Engineer: What surface does this nanobody cover? Its target is an HxlR family transcriptional regulator from Cyanophyceae.

The target sequence is: MVPNNEQIILGADCPMRQMLDLLGDKWTPPVLYLLSSGTKRYTDFQRQIPGISKKMLTQTLRRLESAGVVNRTVYPIVPPKVEYNLTPFGEKLIEPIAGLAEWAWQHQEELKLVSERQQMSLSSQKLKL

The starting nanobody is: EVQLVESGGGLVQPGGSLTLSCAASGFTIKYLYPAWYRQAPGKKRELVAGIFFSGSTDYMDSVKGRFTISRDNAKNSVYLQMNSLRAEDTAVYYCATRHLVPSSDAGVWGQGTLVTVSS

Predicted starting complex, target first:
């Protein structure tokens, strides 16, 4: 369905807004992208996502499971083996994430300038309000 | 289960051509950033060519115009066509994918295929 331009608004029920709410968490794209290469255990995420704390990772995985994006499977052995994989819906999310990643790589110099402009603006406010 | 398997390396004369192949299993290569790397003896591993999700490509300067990276999504495979080979192209060539997230684990890597360019 192609929305009417007059009716394209960024309200709560807008599909783009819903997508941003789902993927806008800092840790969600890297977690999903790691899962695109197969089933993972908790320690795989800790090892491969620099800077993520156990609290942040646990919260992210729980949120994605409750959203129907990630499956959590507990195997009844001793000690229990826990694995994570993408649901069919989660697999569909990889395409937009891959596109965003590609755009970011291609524009990384401009993204550096964004950070520099923000630092310069903060320094000006600090020095010469 | 999750694998990249390279093939197509060998001995070739200067000016010759080779096609390297890389078959992926256990994941969909299109969504990752597949690339060819090479490492000559005593040198650092270097990126040779990469292909993005969109199909956009980039190449190191010394291979532009001679090498072509391509992807066949139906075969879940990536290729490197190498033409006008030179002695300095002699190296072990690796197929690899990179995740978006920098990590100490550099993604999925193949075992490598040797290309020797010699008279």
């Amino acid at each position: 369905m192609v929305p009417n331009n007059e009716q394209i608004i960024l309200g709560a029920d807008c599909p783009m807004r819903q997508m941003l709410d789902l993927l806008g968490d800092k840790w969600t794209p890297p977690v999903l992208y790691l899962l695109s290469s197969g089933t993972k255990r908790y320690t795989d995420f800790q090892r491969q996502i620099p800077g993520i704390s156990k609290k942040m990772l646990t919260q992210t995985l729980r949120r994605l499971e409750s959203a129907g994006v990630v499956n959590r499977t507990v195997y009844p052995i001793v000690p229990p083996k826990v694995e994570y994989n993408l649901t069919p819906f989660g697999e569909k999310l990889i395409e937009p994430i891959a596109g965003l990643a590609e755009w970011a790589w291609q524009h990384q110099e401009e993204l550096k300038l964004v950070s520099e402009r923000q630092q310069m603006s903060l320094s000006s406010q600090k020095l010469k309000l | 289960e999750v694998q990249l398997v390279e093939s197509g390396g060998g001995l070739v004369q200067p000016g010759g051509s080779l096609t390297l192949s890389c078959a992926a299993s256990g994941f969909t290569i299109k969504y990752l950033y597949p690339a060819w790397y090479r490492q000559a003896p005593g040198k650092k591993r270097e990126l040779v060519a990469g292909i993005f999700f969109s199909g956009s490509t980039d190449y190191m300067d010394s291979v532009k115009g001679r090498f072509t990276i391509s992807r066949d999504n139906a075969k879940n495979s990536v290729y490197l066509q190498m033409n006008s080979l030179r002695a300095e192209d002699t190296a072990v060539y690796y197929c690899a994918t990179r995740h978006l997230v920098p990590s100490s684990d550099a993604g999925v890597w193949g075992q490598g295929t040797l290309v020797t360019v010699s008279s």

Analyst: It covers a mostly helical surface that mixes aromatic and aliphatic side chains with serines and glutamates. All structures and binding effects here are computed predictions, and none is measured. Numbering runs sequentially along each chain, with no antibody scheme.

Engineer: The first step is Tyr31Phe, in the binder's CDR1 loop. What happens?

Analyst: Predicted affinity is about the same, so the baseline, the best design so far, keeps tyrosine. Both rings rest against target Ile94 and Glu95, though the hydrogen bond from this residue's backbone to target Tyr33 disappears with phenylalanine. The hydroxyl seems to contribute little.

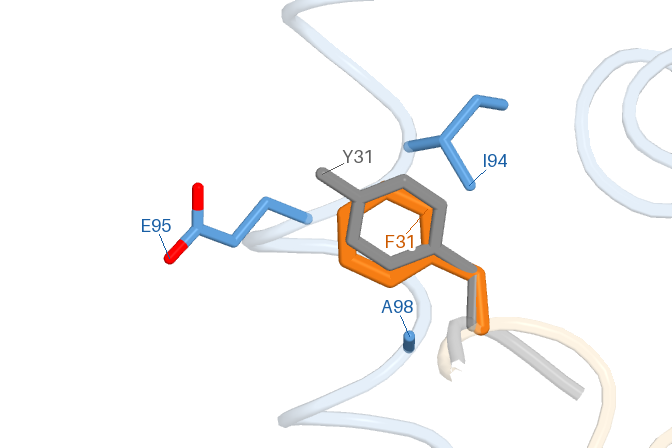
Tyr31Phe beside target Ile94, Glu95 and Ala98, with the old side chain gray, the new one orange and target residues blue. Only one of the repeated predictions is pictured each time, with dashes for its possible hydrogen bonds; some don't hold up in repeat predictions, and the text doesn't count them.

Engineer: What about its neighbor, with Leu32Lys?

Analyst: The modelled interface holds level, and leucine stays. Lysine lies against target Tyr33 and Ser37 as leucine does, adding a hydrogen bond to the Tyr33 backbone. Its long carbon chain may stand in for leucine's.

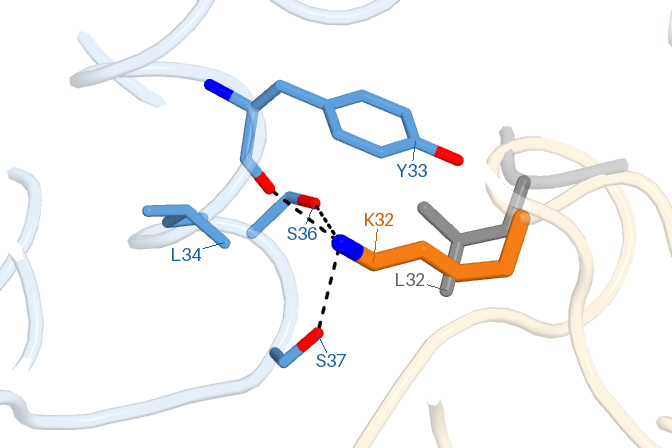
Leu32Lys with target Tyr33, Leu34, Ser36 and Ser37.

Engineer: And Leu32Val at the same position?

Analyst: That change is predicted to weaken binding and is dropped. Leucine reaches target Tyr33 and Ser37, but the valine variant cannot be placed reliably. A shorter side chain may fall short of that surface, though there are no dependable contacts to confirm it.

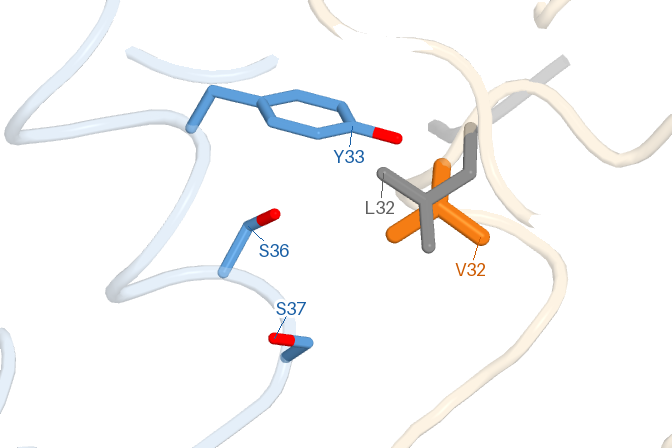
Leu32Val near target Tyr33, Ser36 and Ser37.

Engineer: In CDR2, what does Ser54Arg do?

Analyst: Predicted affinity is lower, so serine remains. It hydrogen-bonds to target Glu102 through both backbone and side chain, whereas the arginine variant's position is uncertain. Although arginine complements glutamate's charge, its bulk may disrupt a close fit suited to a small hydroxyl.

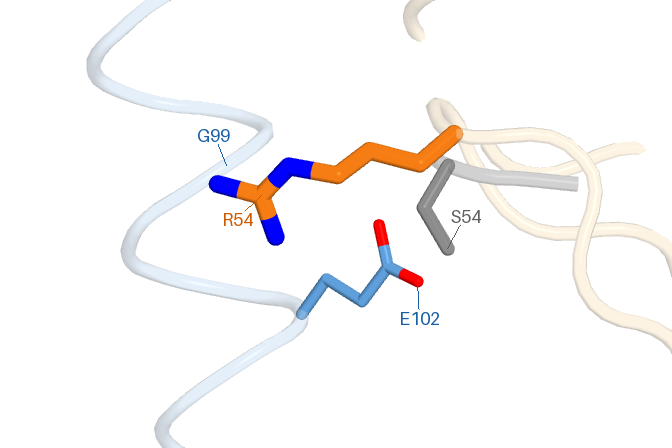
Ser54Arg near target Gly99 and Glu102.

Engineer: Back in CDR1, how does Pro34Ala fare?

Analyst: The modelled interface improves greatly, and this becomes the baseline. Neither residue touches the target steadily, so the effect appears indirect. Binder Thr28 now meets target Ser37, with a hydrogen bond between their backbones, and binder Tyr31 reaches target Ser36, while binder Leu32 loses contact with target Tyr33. Proline restricts backbone geometry and lacks an amide hydrogen, so replacing it may let the loop settle against the helix.

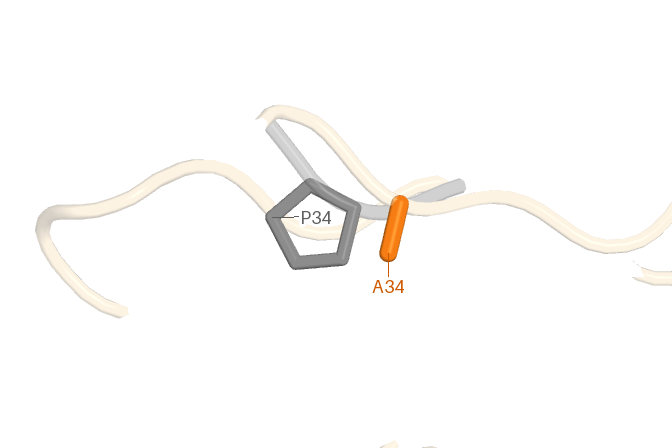
Pro34Ala, with no target residue close enough to be drawn.

Engineer: With Ala34 in place, what comes of Phe27Tyr?

Analyst: Predicted binding is essentially unchanged, and phenylalanine stays. Either CDR1 ring sits against target Ser37, and the added hydroxyl finds no bonding partner on the target. Binder Asp105 gains contact with target Gln48, without evident benefit.

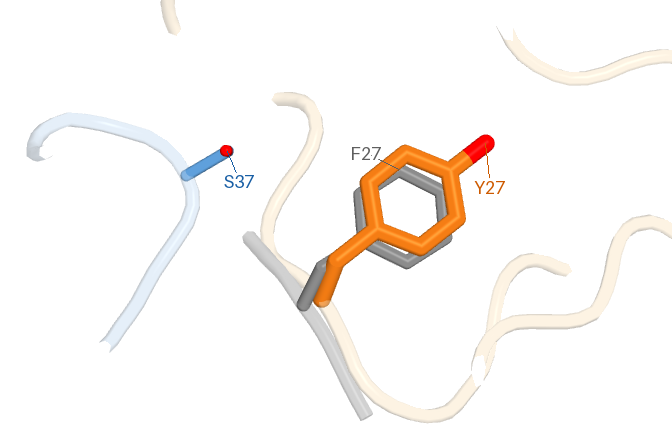
Phe27Tyr beside target Ser37.

Engineer: What if that CDR3 aspartate is lengthened, with Asp105Glu?

Analyst: Predicted affinity hardly moves, so the change is left out. Aspartate only grazes target Gln48. Glutamate lies against target Arg47 and Gln48, forming a salt bridge with the first and a hydrogen bond with the second, while binder His99 gains a hydrogen bond to target Ser36. The cost of taking these polar groups out of water may cancel their benefit.

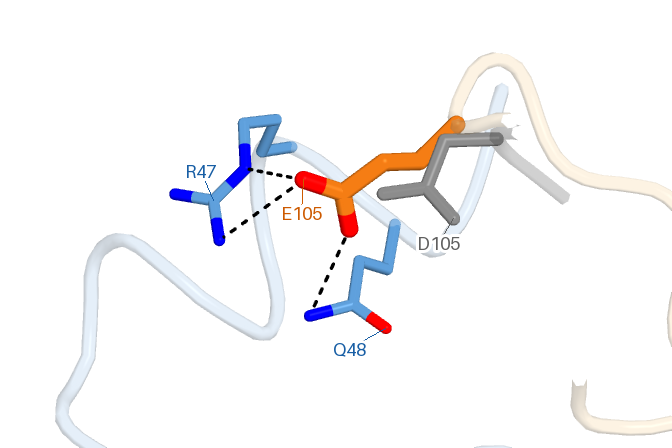
Asp105Glu with target Arg47 and Gln48.

Engineer: How does Leu32Ile compare with the baseline?

Analyst: It comes out about even in the predictions and is not adopted. Leucine's contact with target Ser37 gives way to glancing contacts with target Tyr33 and Ser36. Isoleucine branches near the backbone as valine does, so size may explain valine's result better than branching, although that step preceded Ala34.

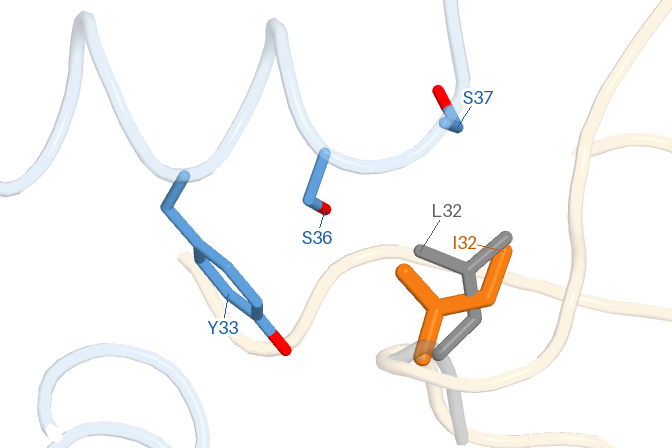
Leu32Ile near target Tyr33, Ser36 and Ser37.

Engineer: And Ser56Thr, in CDR2?

Analyst: The modelled interface is no better or worse, so serine is retained. Both residues merely brush target Glu102 and Gln106, suggesting a peripheral position. Elsewhere, binder Arg98 meets target Trp105 and binder Ser103 hydrogen-bonds to the backbone of target Gln48, with no net gain.

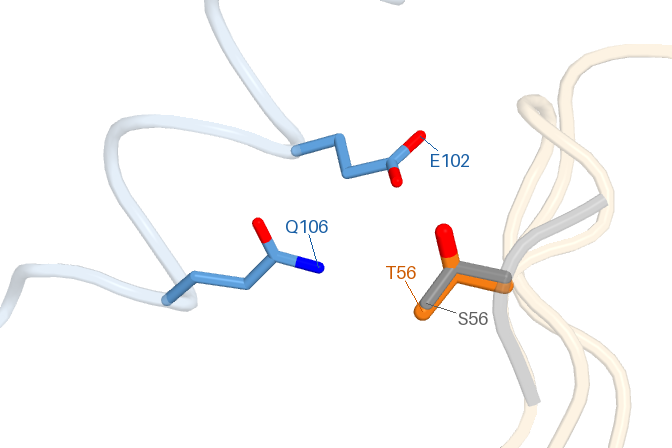
Ser56Thr near target Glu102 and Gln106.

Engineer: The next step is His99Ile, in CDR3. What is the result?

Analyst: Predicted affinity is far lower, and histidine stays. Both side chains contact target Tyr33 and Leu34, but only histidine hydrogen-bonds to the Tyr33 backbone. Binder Leu32 also loses target Ser37. New contacts from binder Arg98 to target Trp105 and binder Val101 to target Pro30 do not compensate. The site seems to need more than a hydrophobic filler.

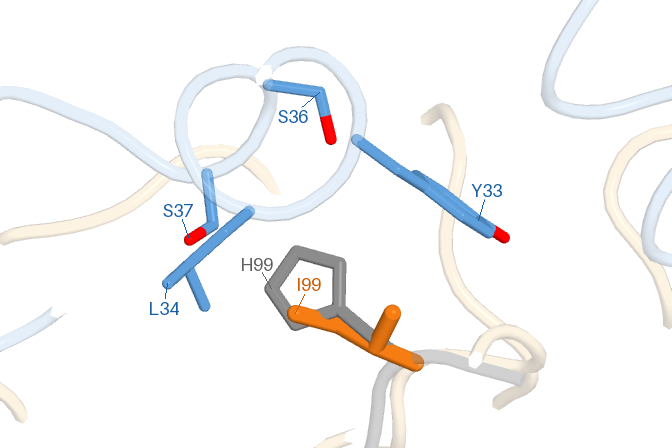
His99Ile with target Tyr33, Leu34, Ser36 and Ser37.

Engineer: What does Tyr31Gln do in CDR1?

Analyst: It is predicted to weaken binding sharply and is discarded. In the baseline, tyrosine touches target Ser36, Ile94, Glu95 and Ala98, and its backbone bonds to target Tyr33. The glutamine variant has no trustworthy placement. Since phenylalanine is tolerated in the starting design, the broad aromatic ring is probably what matters.

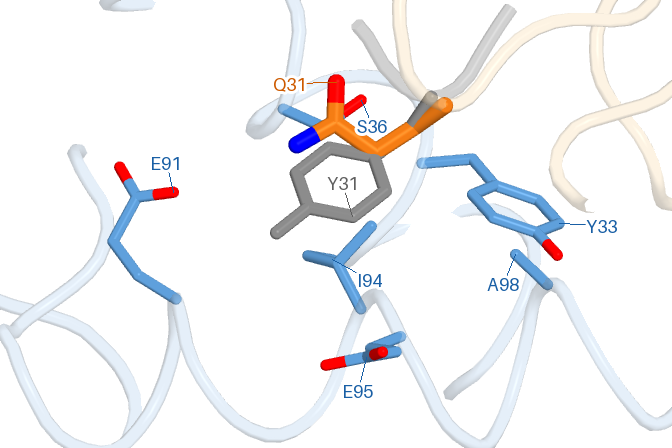
Tyr31Gln among target Tyr33, Ser36, Glu91, Ile94, Glu95 and Ala98.

Engineer: How about adding a hydroxyl in CDR2, with Phe52Tyr?

Analyst: Expected affinity is similar, and the baseline keeps phenylalanine. Both rings lie against target Glu102 and Trp105. Tyrosine also reaches target Gln106, which apparently adds little to what the ring already provides.

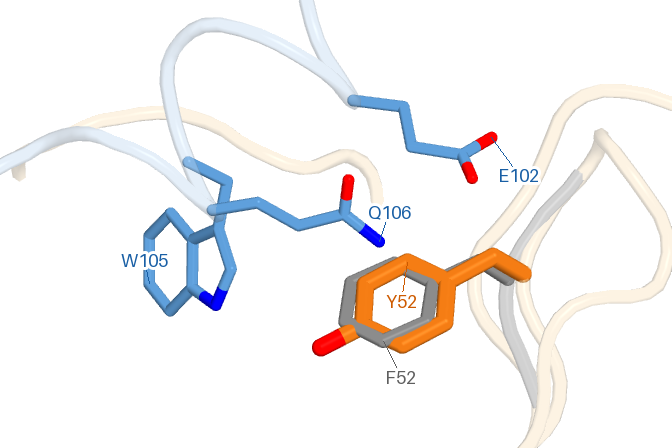
Phe52Tyr beside target Glu102, Trp105 and Gln106.

Engineer: What happens with Val101Phe, in CDR3?

Analyst: Predicted affinity is higher, and the change joins Ala34 in the baseline. Valine contacts only target Tyr33, whereas phenylalanine also reaches target Pro29, Pro30, Ile97 and Ala101. The larger ring plausibly fills a hydrophobic patch between helices that valine cannot span. Next door, binder Pro102 gains contacts with target Pro30 and Leu34, which may contribute too.

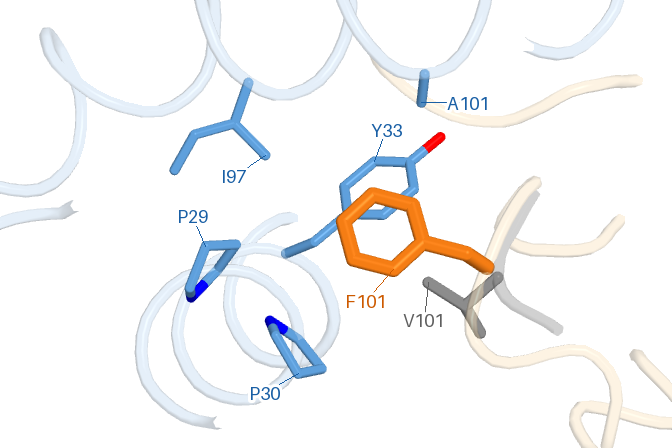
Val101Phe among target Pro29, Pro30, Tyr33, Ile97 and Ala101.

Engineer: On that baseline, what does His99Asn give?

Analyst: The modelled interface deteriorates, so histidine remains. Asparagine still touches target Tyr33 but loses the bond to its backbone and the contact with target Leu34. Binder Leu100 also loses its backbone bond to Tyr33, and binder Pro102 leaves target Pro30 and Leu34. Binder Ser103 and Ser104 gain bonds to the target backbone at Gln48 and Arg47, and binder Arg98 meets target Trp105, but these fall short. Polarity alone seems unable to replace histidine.

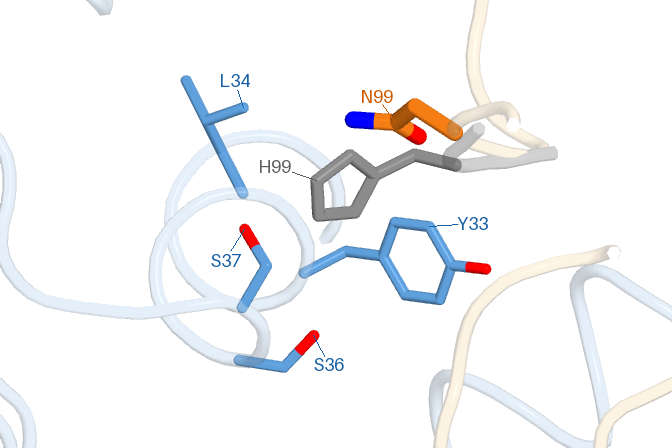
His99Asn with target Tyr33, Leu34, Ser36 and Ser37.

Engineer: And Phe53Gln, in CDR2?

Analyst: There is no clear shift in predicted affinity, and the change is not carried forward. Phenylalanine rests on target Glu95 and Ala98. Glutamine keeps the Ala98 contact and hydrogen-bonds to target Glu102, perhaps trading some packing for a polar interaction of similar worth.

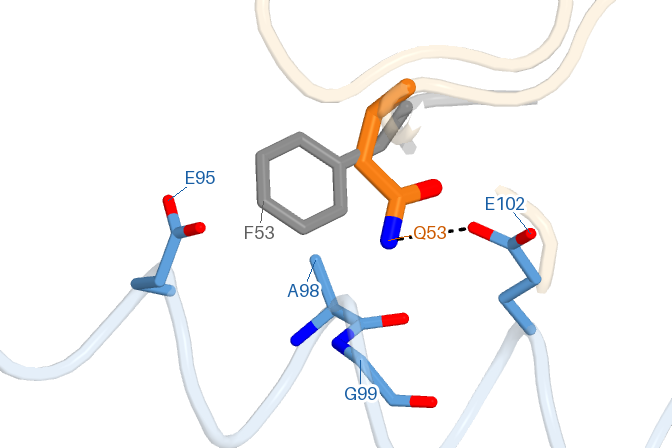
Phe53Gln near target Glu95, Ala98, Gly99 and Glu102.

Engineer: What about exchanging one ring for another, with His99Phe?

Analyst: This is predicted to weaken binding, and the baseline stands. Phenylalanine keeps target Tyr33 and Leu34 and adds target Pro30, but its ring cannot make histidine's hydrogen bond. Binder Leu100 again loses its backbone bond to Tyr33, now just resting against it, and binder Pro102 loses target Pro30 and Leu34. Binder Phe52 and Ser103 pick up contacts without making up the difference. Histidine's pairing of a ring with a hydrogen-bond donor may be what positions this loop.

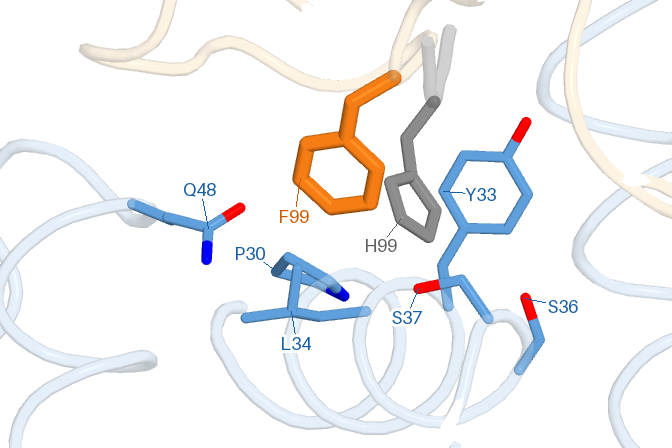
His99Phe with target Pro30, Tyr33, Leu34, Ser36, Ser37 and Gln48.

Engineer: How does Leu100Pro, next along CDR3, turn out?

Analyst: The modelled interface deteriorates severely, so leucine is kept. Leucine contacts target Ala101, Glu102 and Trp105, and its backbone hydrogen-bonds to target Tyr33. Proline touches Tyr33, Ala101 and Trp105 but loses Glu102 and that bond. Binder His99 loses its own bond to Tyr33, and binder Phe27 and Leu32 leave target Ser37, although binder Arg98 gains target Trp105. Proline's rigidity and missing amide hydrogen probably distort the loop, with effects reaching CDR1.

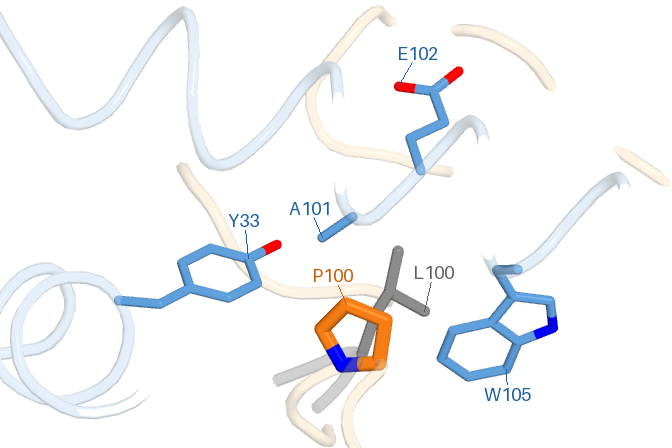
Leu100Pro beside target Tyr33, Ala101, Glu102 and Trp105.

Engineer: Which design is best overall?

Analyst: The one carrying Pro34Ala and Val101Phe. Its predicted affinity is far higher than the starting design's, with moderate confidence in the modelled interface.

Its sequence is: EVQLVESGGGLVQPGGSLTLSCAASGFTIKYLYAAWYRQAPGKKRELVAGIFFSGSTDYMDSVKGRFTISRDNAKNSVYLQMNSLRAEDTAVYYCATRHLFPSSDAGVWGQGTLVTVSS

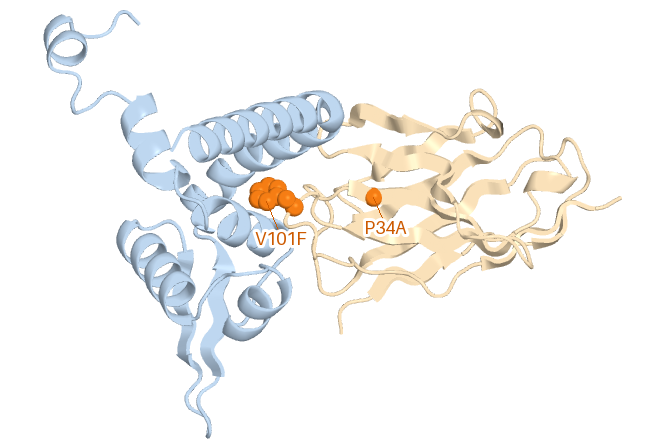
The whole final complex, with the target pale blue, the binder pale orange and the side chains from Pro34Ala and Val101Phe as orange spheres.

Engineer: So what does this target want from a binder?

Analyst: The predictions favor a binder that surrounds target Tyr33 and covers the neighboring helices. In CDR3, that means His99 for both packing and a hydrogen bond, Leu100 with its backbone free to bond, and a large hydrophobic ring at 101, with Pro102 packing alongside.

In CDR1, they favor an aromatic ring at 31, a side chain larger than valine at 32, and alanine over proline at 34, which appears to help binder Thr28 reach target Ser37. In CDR2, small, polar Ser54 suits target Glu102, while 52 accepts phenylalanine or tyrosine and 53 tolerates glutamine.

They argue against proline at binder position 100, arginine at 54, glutamine at 31, and replacements for His99 that offer only bulk or only polarity. Extra polar contacts at the edge of the site, even a salt bridge, bring no clear predicted gain.